Q: The target is a DUF4178 domain-containing protein from an unclassified Nocardioides, possibly just one domain of it.

Target sequence: MWTFRSSSPDEETRIVTTVTDRSRVVQGVRCVVVHDVESTLDGEVLEDTWDWYAQDVDGNVWYFGEDTTAYEDGTSSKEGSWETGVDGAQAGIVMPADPQPGDEYAQEFYAGEAEDRGQVLRVDGRHPQVPATYGALVVTRDTTPLEPKLVERKYYARGVGVVHEETVRGGRESVRLVSVRPNSST

Starting binder: MESFSPSIKVIRAAEKLREAKRELEELMRKYGLSKENLAVASGVSPSGEPVNLLFANFPEEGQIISVVPEDPDDPELKRELEELKREIAARR

Predicted structure:
């Protein structure tokens, strides 16, 4: 279970990510279900997402879809939800097994709805707000043609996952890992 | 070829289905798998092109065996892909 703090000029939120022991079959592929809840610091749920991933034998992580519910002003929206094989939606690589600088990949494709792309920038990265005890970081550049002025960076530590995210163009949001609790064996 | 990461090479291996078919058969024999453990899913290549993802479902994880263009130019590859899709669809 990963706990993050997200900060922007207007708001601070908490994100809790849990790798569940559930599975979902998507186009015949058995996927792991990951639960991601963003809330205000007072505990009001802002977004509740169930993600589906499958890891291949080489260790690549494939993204098969998500069921997202966003809450605002007493209403909710499923916008951004997609599933591989539904309405032409397609799975992509969200993290290569052996990332190398210059690797480019499509993380998802559902036309007009989900078109995130990644590019590995470095595999020996550092970040001032990430303790050096995490070791060398894989740094990615994350973009989407749906929001062409938005550029984000993600920082990954081996054996942990995402430890930091930040908007480097088109916004001022940052996300940092606060704590990790070991998952029970499943 | 040696400049590509292993993951990217796996994705591009779909262009050589005959090699991927032999690797698939060897893996299936090694792990005692049958065609009931195979899946074909809709994927997107690094360049943004639609592809078929041939998966072998292992108990703990999914596995991509081969990435094949949606409409391959090679007639033999096209026949083999369509036959595999029919066989998978016939399983319930």
């Amino acid at each position: 279970m990963w706990t993050f703090r997200s900060s922007s000029p207007d708001e601070e939120t908490r994100i809790v990510t849990t790798v569940t022991d559930r599975s979902r079959v998507v186009q015949g592929v058995r996927c792991v279900v990951v639960h991601d809840v963003e809330s205000t610091l007072d505990g009001e749920v802002l977004e509740d997402t169930w993600d589906w991933y499958a890891q291949d034998v080489d260790g690549n992580v494939w993204y098969f879809g998500e069921d997202t519910t966003a809450y605002e002003d007493g209403t909710s929206s499923k916008e951004g939800s997609w599933e591989t094989g539904v309405d032409g939606a397609q799975a992509g690589i969200v993290m290569p097994a052996d990332p190398q600088p210059g690797d480019e990949y499509a993380q998802e494709f559902y036309a007009g709805e989900a078109e995130d792309r990644g590019q590995v920038l470095r595999v020996d990265g550092r970040h001032p707000q990430v303790p050096a005890t995490y070791g060398a970081l894989v740094v990615t550049r994350d973009t989407t043609p749906l929001e062409p002025k938005l550029v984000e960076r993600k920082y990954y530590a081996r054996g942990v996952g995402v430890v930091h995210e930040e908007t480097v163009r088109g916004g001022r949001e940052s996300v940092r890992l606060v704590s990790v609790r070991p998952n029970s064996s499943t | 070829m040696e400049s590509f990461s292993p993951s990217i090479k796996v994705i591009r291996a779909a262009e050589k289905l005959r090699e991927a078919k032999r690797e698939l058969e060897e893996l299936m024999r090694k792990y005692g798998l049958s065609k009931e453990n195979l899946a074909v899913a809709s994927g997107v290549s690094p360049s943004g092109e639609p592809v078929n993802l041939l998966f072998a479902n292992f108990p703990e994880e999914g596995q991509i065996i081969s990435v094949v263009p949606e409409d391959p130019d090679d007639p033999e590859l096209k026949r083999e892909l369509e036959e595999l899709k029919r066989e998978i669809a016939a399983r319930r």

A: Every structure and every effect on binding here is a computed prediction, not a measurement.

Q: Are glutamate in place of the binder's Ala39 and asparagine in place of Gly48 predicted to be favourable for binding?

A: No, unfavourable, so the starting design remains the parent. Ala39, in the first strand, rests against target Gly28, while Gly48, in the second, has no consistent contact. The variant cannot be placed reliably on the target. A long, charged glutamate may not fit where a methyl group meets the target's backbone, though either mutation could be responsible.

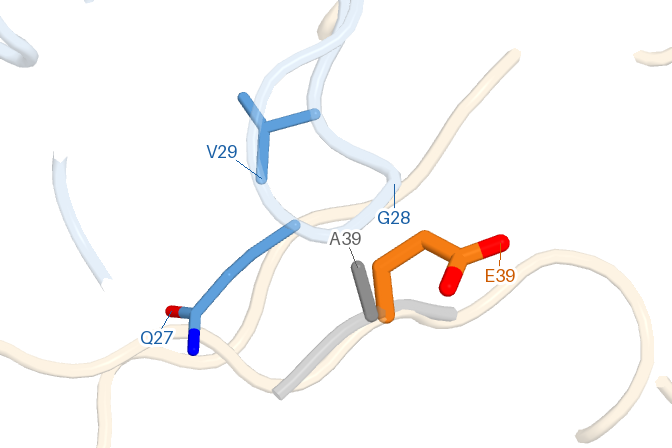
Glutamate in place of Ala39 near target Gln27, Gly28 and Val29, with old side chains gray, new ones orange and target residues blue. These views use one predicted model apiece and draw its polar contacts as dashes; the description keeps to bonds found in a majority of the models.

Q: How would you classify the predicted effect of aspartate in place of Ala13 and arginine in place of Pro72?

A: Binding is expected to increase, and this becomes the parent. Both are loop positions with no lasting target contact before or after. Elsewhere, binder Ser5 and Ser7 gain hydrogen bonds to target Asp58, so any benefit seems indirect.

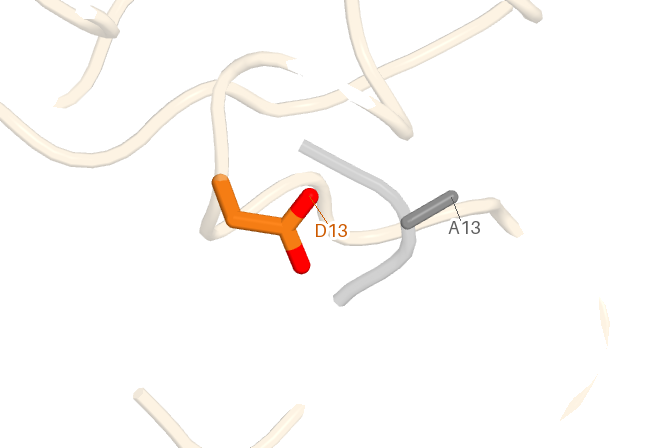
Aspartate in place of Ala13, with the old binder overlaid on the new pose and no target residue close enough to draw.

Q: Do serines in place of Gly43 and Val44 help or hurt?

A: They hurt predicted binding badly, leaving no dependable pose. In the parent's first strand, Gly43 grazes target Gln90 and Ala91. Val44 lies against target Gln90, Ala106 and Phe109 and hydrogen bonds backbone to backbone with Ala91. A side chain at 43 might disturb that pairing, but this variant cannot separate the two mutations.

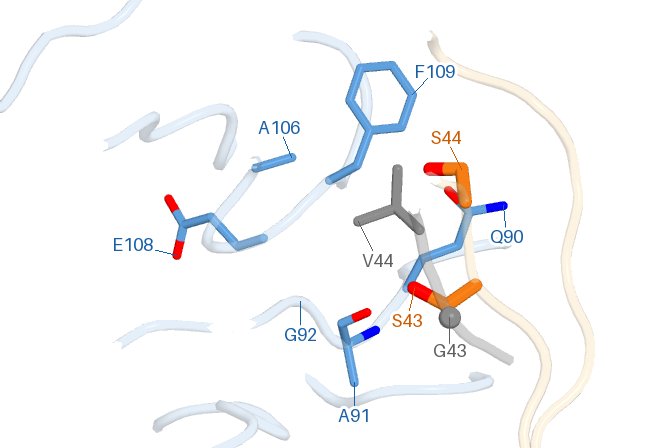
Serines in place of Gly43 and Val44, overlaid on the earlier pose near target Gln90, Ala91, Ala106 and Phe109.

Q: How does binding shift with phenylalanine in place of Leu24, arginine in place of Glu26, leucine in place of Lys35 and aspartate in place of Ser42?

A: It is predicted to shift sharply upward, and all four are carried forward. Helix positions 24 and 26 and loop position 35 stay off the interface. Asp42 keeps serine's hydrogen bonds to target Gln27 and Ala91 and adds packing against Gln27. Binder Gln63 gains a backbone bond to target Val57, and Ile65 settles against target Asp56 and Trp62, although binder Ser5 and Ile8 lose some contacts. No single mutation can take the credit.

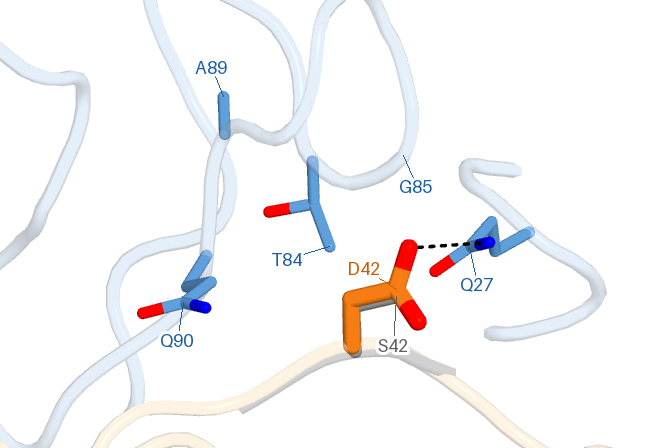
Aspartate in place of Ser42 beside target Gln27, Thr84 and Gln90.

Q: Is the interaction likely to be reinforced by alanine in place of Ile65 and arginine in place of Ser66?

A: Yes, likely reinforced, making this the new parent. In the third strand, Ala65 still meets target Asp56 and Trp62 despite being smaller, and binder Ile64 gains contact with target Val57. Arg66 brushes target Asp58, where serine had no regular contact. A closer fit or attraction between opposite charges might explain the gain.

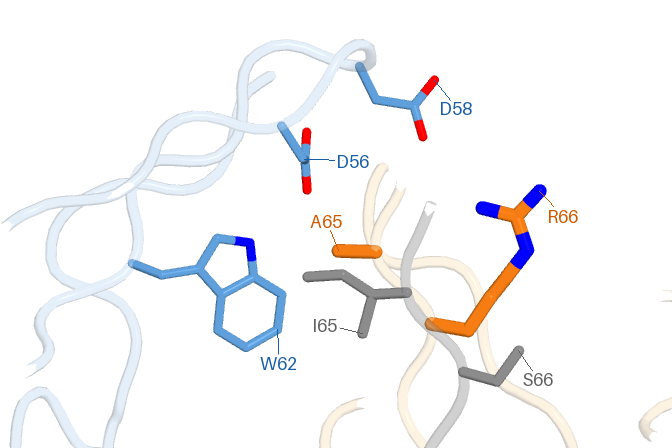
Alanine in place of Ile65 and arginine in place of Ser66, with target Asp56, Asp58 and Trp62.

Q: Would serine in place of Ala41, proline in place of Asp42, serine in place of Val44 and glycine in place of Glu61 improve on the parent?

A: No, a predicted setback. Ser41 only skims target Gln27, which alanine packed against. Pro42 keeps the backbone bond to target Ala91 but loses the hydrogen bonds to Gln27. Ser44 trades target Ala106 and Phe109 for a hydrogen bond to Gln90, and Gly61 loses a faint touch on target Val57. The looser hold on Gln27 is one plausible cause.

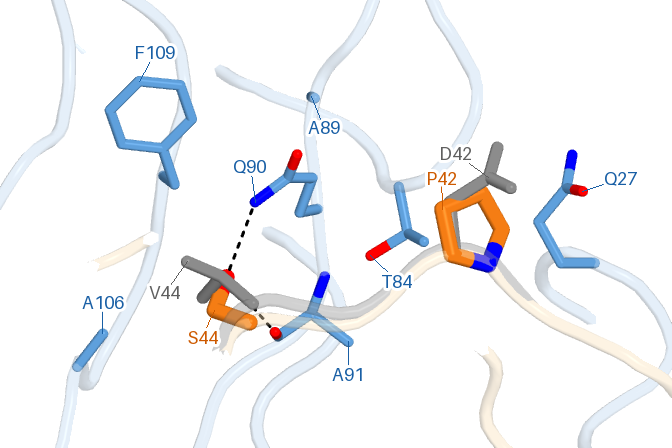
Proline in place of Asp42 and serine in place of Val44, near target Gln27, Gln90, Ala91 and Phe109.

Q: Are threonine in place of Ser7 and leucine in place of Val44 favourable?

A: No, they are modelled as unfavourable. Thr7, in the N-terminal loop, retains the hydrogen bonds to target Asn60 and Ala97 but loses the one to Asp98's backbone, and binder Ser5 loses its bond to target Asp103. Leu44 keeps valine's partners. The added methyl at 7 may unsettle the loop.

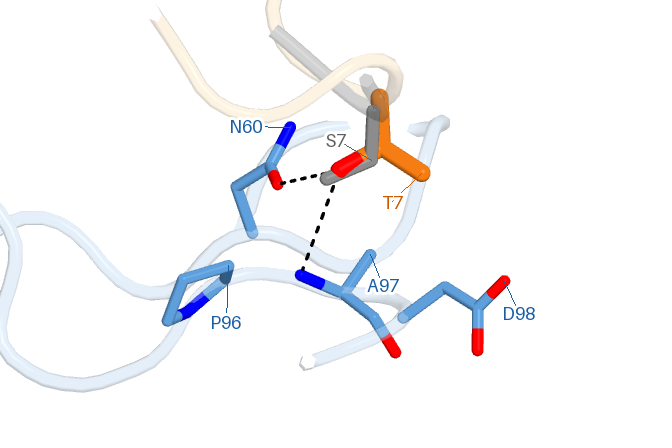
Threonine in place of Ser7 among target Asn60, Pro96, Ala97 and Asp98.

Q: With alanine in place of Ser5 and aspartate in place of Gln63, is binding increased, decreased or unchanged?

A: Essentially unchanged in the prediction, so the parent stays. Ala5 still rests on target Pro96 and touches Asp103 without serine's hydrogen bond. The shorter Asp63 loses the bond to target Arg30's backbone but keeps the main-chain link to Val57. Both lost bonds appear dispensable.

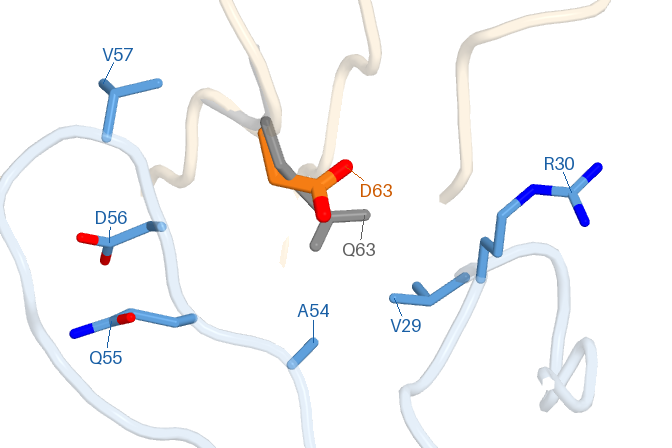
Aspartate in place of Gln63 near target Arg30, Asp56 and Val57.

Q: Do glutamine in place of Asp42 and tryptophan in place of Gly48 help or hurt?

A: Neither, as computed, and the parent is kept. Gln42 reproduces aspartate's contacts with target Gln27 and Ala91, suggesting that the charge is unnecessary. Gly48 only grazes target Arg117, whereas tryptophan spreads over target Ala106, Phe109, Glu115, Arg117 and Pro145. That extra surface brings no evident net gain.

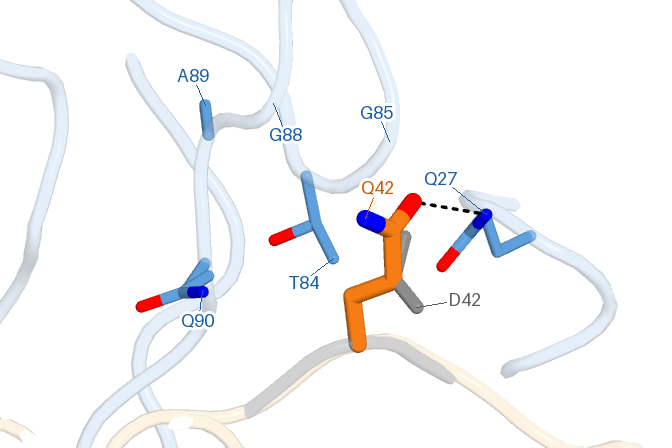
Glutamine in place of Asp42 beside target Gln27, Thr84 and Gln90.

Q: How does binding shift, if at all, with alanine in place of Gly62 and histidine in place of Arg66?

A: It shifts steeply downward in the prediction. Ala62 just reaches target Val57, as glycine does, while His66 loses the light contact with target Asp58. Such small contact changes hardly explain the drop. The loop before the third strand may need glycine's flexibility, or arginine's charge may matter.

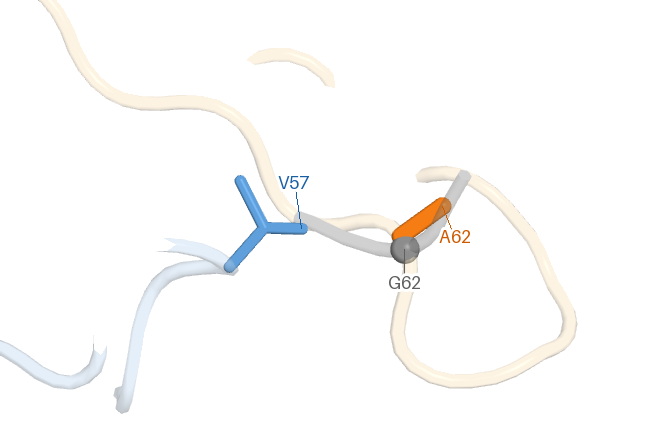
Alanine in place of Gly62 next to target Val57.

Q: Are glutamate in place of Lys9 and leucine in place of Phe55 likely to reinforce the interaction?

A: No, they likely undermine it. Lys9 forms a salt bridge with target Asp58, which glutamate cannot. Phe55, in the second strand, covers target Val29, Trp62 and Phe64, whereas leucine reaches only Val29. Binder Ser5 and Ser7 also lose contacts. Either the charge reversal or the lost aromatic packing could account for it.

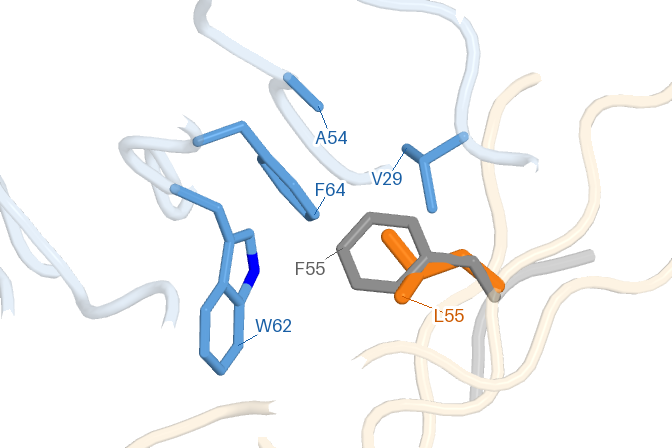
Leucine in place of Phe55 facing target Val29, Trp62 and Phe64.

Q: Would threonine in place of Gln63 and aspartate in place of Arg66 be an improvement?

A: No, an expected step back. Thr63 keeps the backbone link to target Val57 and swaps the Arg30 bond for contact with Asp56. Asp66 no longer reaches target Asp58, and binder Ser5 and Ser7 again lose contacts. Since losing the Arg30 bond was tolerated earlier, suspicion falls on a negative charge near an acidic target loop.

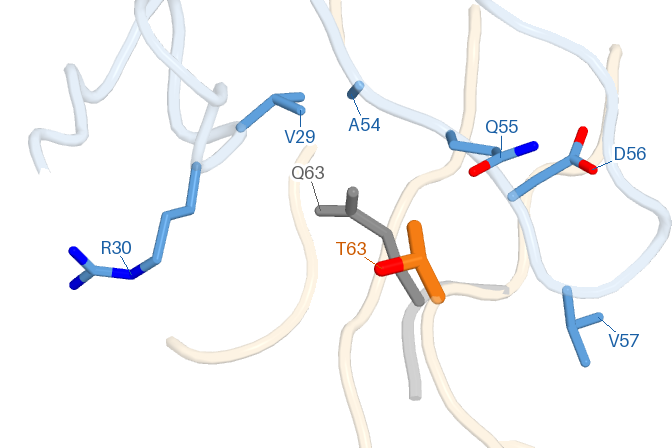
Threonine in place of Gln63 near target Arg30, Asp56 and Val57.

Q: Is it favourable to put isoleucine in place of Val40, asparagine in place of Asp42, leucine in place of Glu61 and tyrosine in place of Gly62?

A: No, the prediction is unfavourable. Ile40, like valine, hardly meets target Gln27. Asn42 preserves aspartate's hydrogen bonds but packs against target Gln90 instead of Gln27. Leu61 gains contact with target Arg30, and Tyr62 with Val57. The contacts don't explain the decline, though the loop glycine is again replaced.

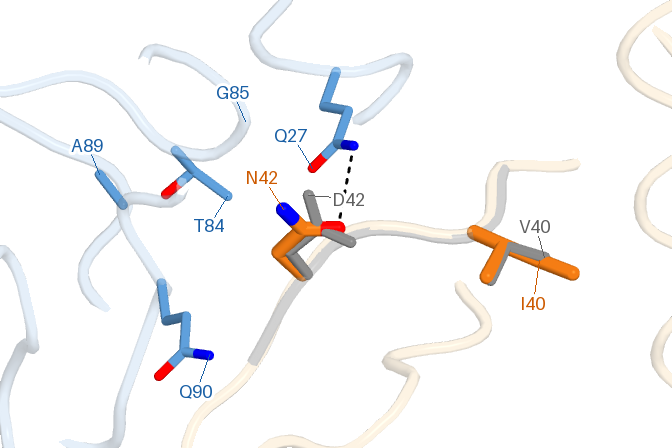
Asparagine in place of Asp42 and isoleucine in place of Val40, near target Gln27 and Gln90.

Q: How would you classify alanine in place of Val40 with aspartate in place of Ala65?

A: Predicted binding is greatly decreased. Position 40 keeps its marginal contact with target Gln27. Asp65 loses target Trp62 and puts a negative charge beside target Asp56, while binder Ser5 and Ser7 lose contacts. Repulsion is the likeliest explanation, although a smaller residue at 40 could also weaken the binder's fold.

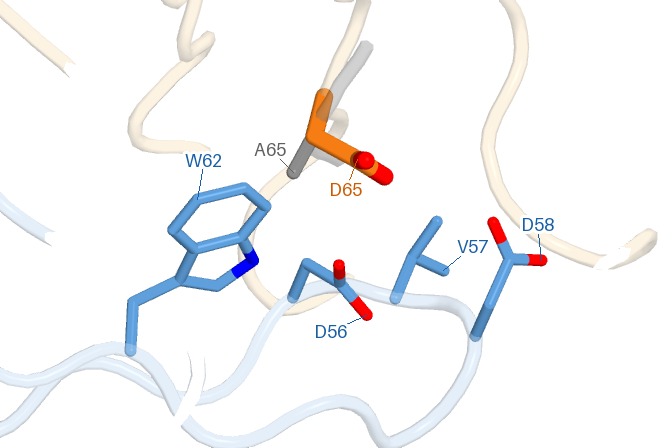
Aspartate in place of Ala65 near target Asp56, Asp58 and Trp62.

Q: Do serine in place of Ala39 and tyrosine in place of Phe55 help or hurt?

A: They are predicted to hurt. Ser39 stays against target Gly28 and adds a hydrogen bond to its backbone. Tyr55 keeps phenylalanine's partners and adds target Ala54, but binder Ala65 loses target Trp62. Burying a hydroxyl in this hydrophobic patch may cost more than the new contacts return.

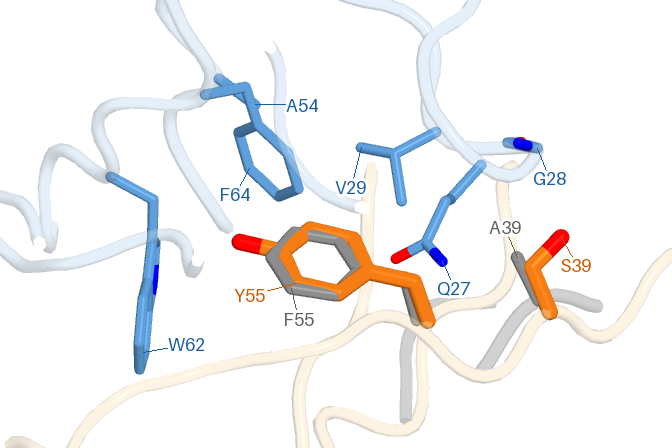
Tyrosine in place of Phe55 and serine in place of Ala39, with target Gly28, Val29, Ala54, Trp62 and Phe64.

Q: Which way does binding move with isoleucine in place of Pro6, serine in place of Gly43, and arginines in place of Gly62 and Gln63?

A: Far downward, as modelled. Ile6 loses proline's contact with target Gln100, and Arg62 no longer touches target Val57. Arg63 gives up the hydrogen bonds to target Arg30 and Val57, and binder Ser5 and Ser7 lose bonds too. Ser43 grazes target Gln90 and Ala91 as glycine does. Several anchors slip together, so the blame cannot be assigned.

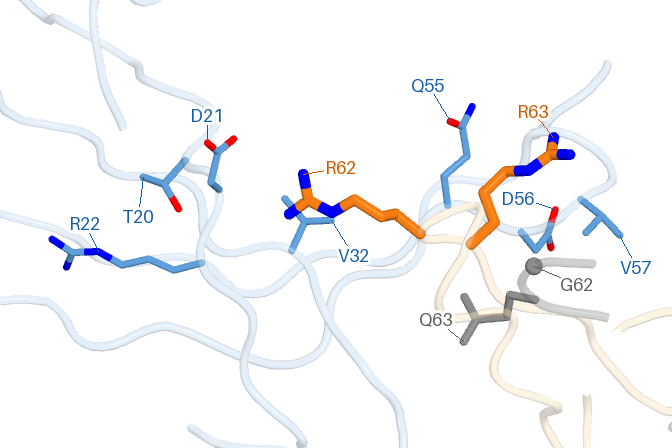
Arginines in place of Gly62 and Gln63 near target Gln55, Asp56 and Val57, with the old binder overlaid on the new pose.

Q: Are alanine in place of Ser5 and serine in place of Val44 likely to reinforce the interaction?

A: No, it is likely left as is, and so is the parent. Ala5 again exchanges its hydrogen bond to target Asp103 for simple contact. Ser44 loses target Ala106 and Phe109 but bonds to Gln90 and keeps the backbone link to Ala91. This tolerance points toward Gly43 as the sensitive position in the earlier double-serine variant.

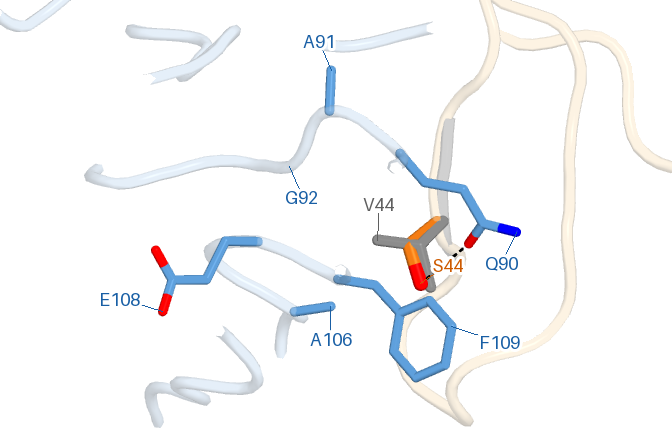
Serine in place of Val44 near target Gln90, Ala91, Ala106 and Phe109.

Q: Would leucine in place of Ile8 and glutamate in place of Gly43 improve on the parent?

A: No, a major predicted setback, with no trustworthy pose. In the parent, Ile8 nestles against target Asn60, Trp62 and Ile93, and leucine's different branching might fit poorly. Glutamate may also crowd the strand's approach to target Gln90 and Ala91. Every variant replacing Gly43 fares much worse, though each carries other mutations.

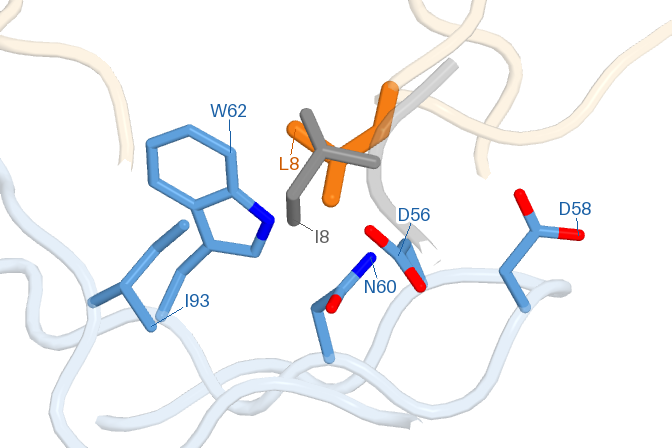
Leucine in place of Ile8 near target Asn60, Trp62 and Ile93.

Q: Which design comes out best overall?

A: The one that adds Ala65 and Arg66 to the earlier Asp13, Arg72, Phe24, Arg26, Leu35 and Asp42. Its predicted binding is far better than the starting design's, and its interface is modelled with confidence.

Final sequence: MESFSPSIKVIRDAEKLREAKREFERLMRKYGLSLENLAVADGVSPSGEPVNLLFANFPEEGQIARVVPEDRDDPELKRELEELKREIAARR

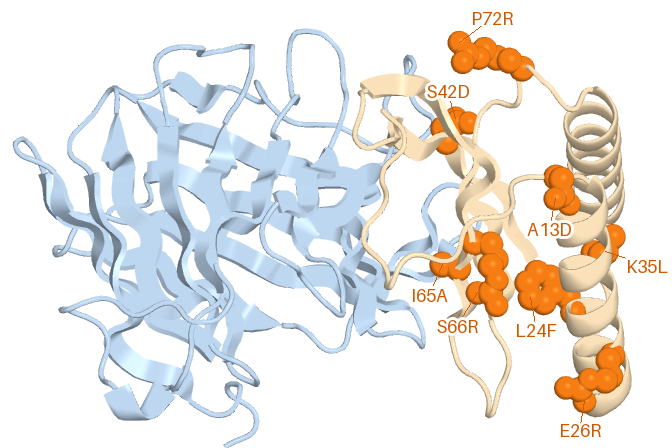
The final complex, with the target pale blue, the binder pale orange and side chains that differ from the start as orange spheres.

Q: What does this target want from a binder?

A: The predictions favour a hydrophobic centre over target Trp62, supplied by binder Ile8, Leu53, Phe55, Ala65 and Val67, with phenylalanine at 55 also covering target Val29 and Phe64. Backbone hydrogen bonds flank it, from binder 42 and 44 to target Ala91 and from 63 to target Val57. Position 42 suits a polar side chain that bonds to target Gln27, such as aspartate or glutamine, with alanines at 39 and 41 nearby.

They also favour Ser7 bonding to target Asn60, Ala97 and Asp98, and positive residues at 9 and 66 near target Asp58. Positions 5, 44, 48 and 63 tolerate some substitutions. Although the mutations always come in combination, the predictions argue against replacing Gly43 or Gly62, putting leucine or tyrosine at 55, or placing acidic residues at 9, 65 or 66, near target Asp56 and Asp58.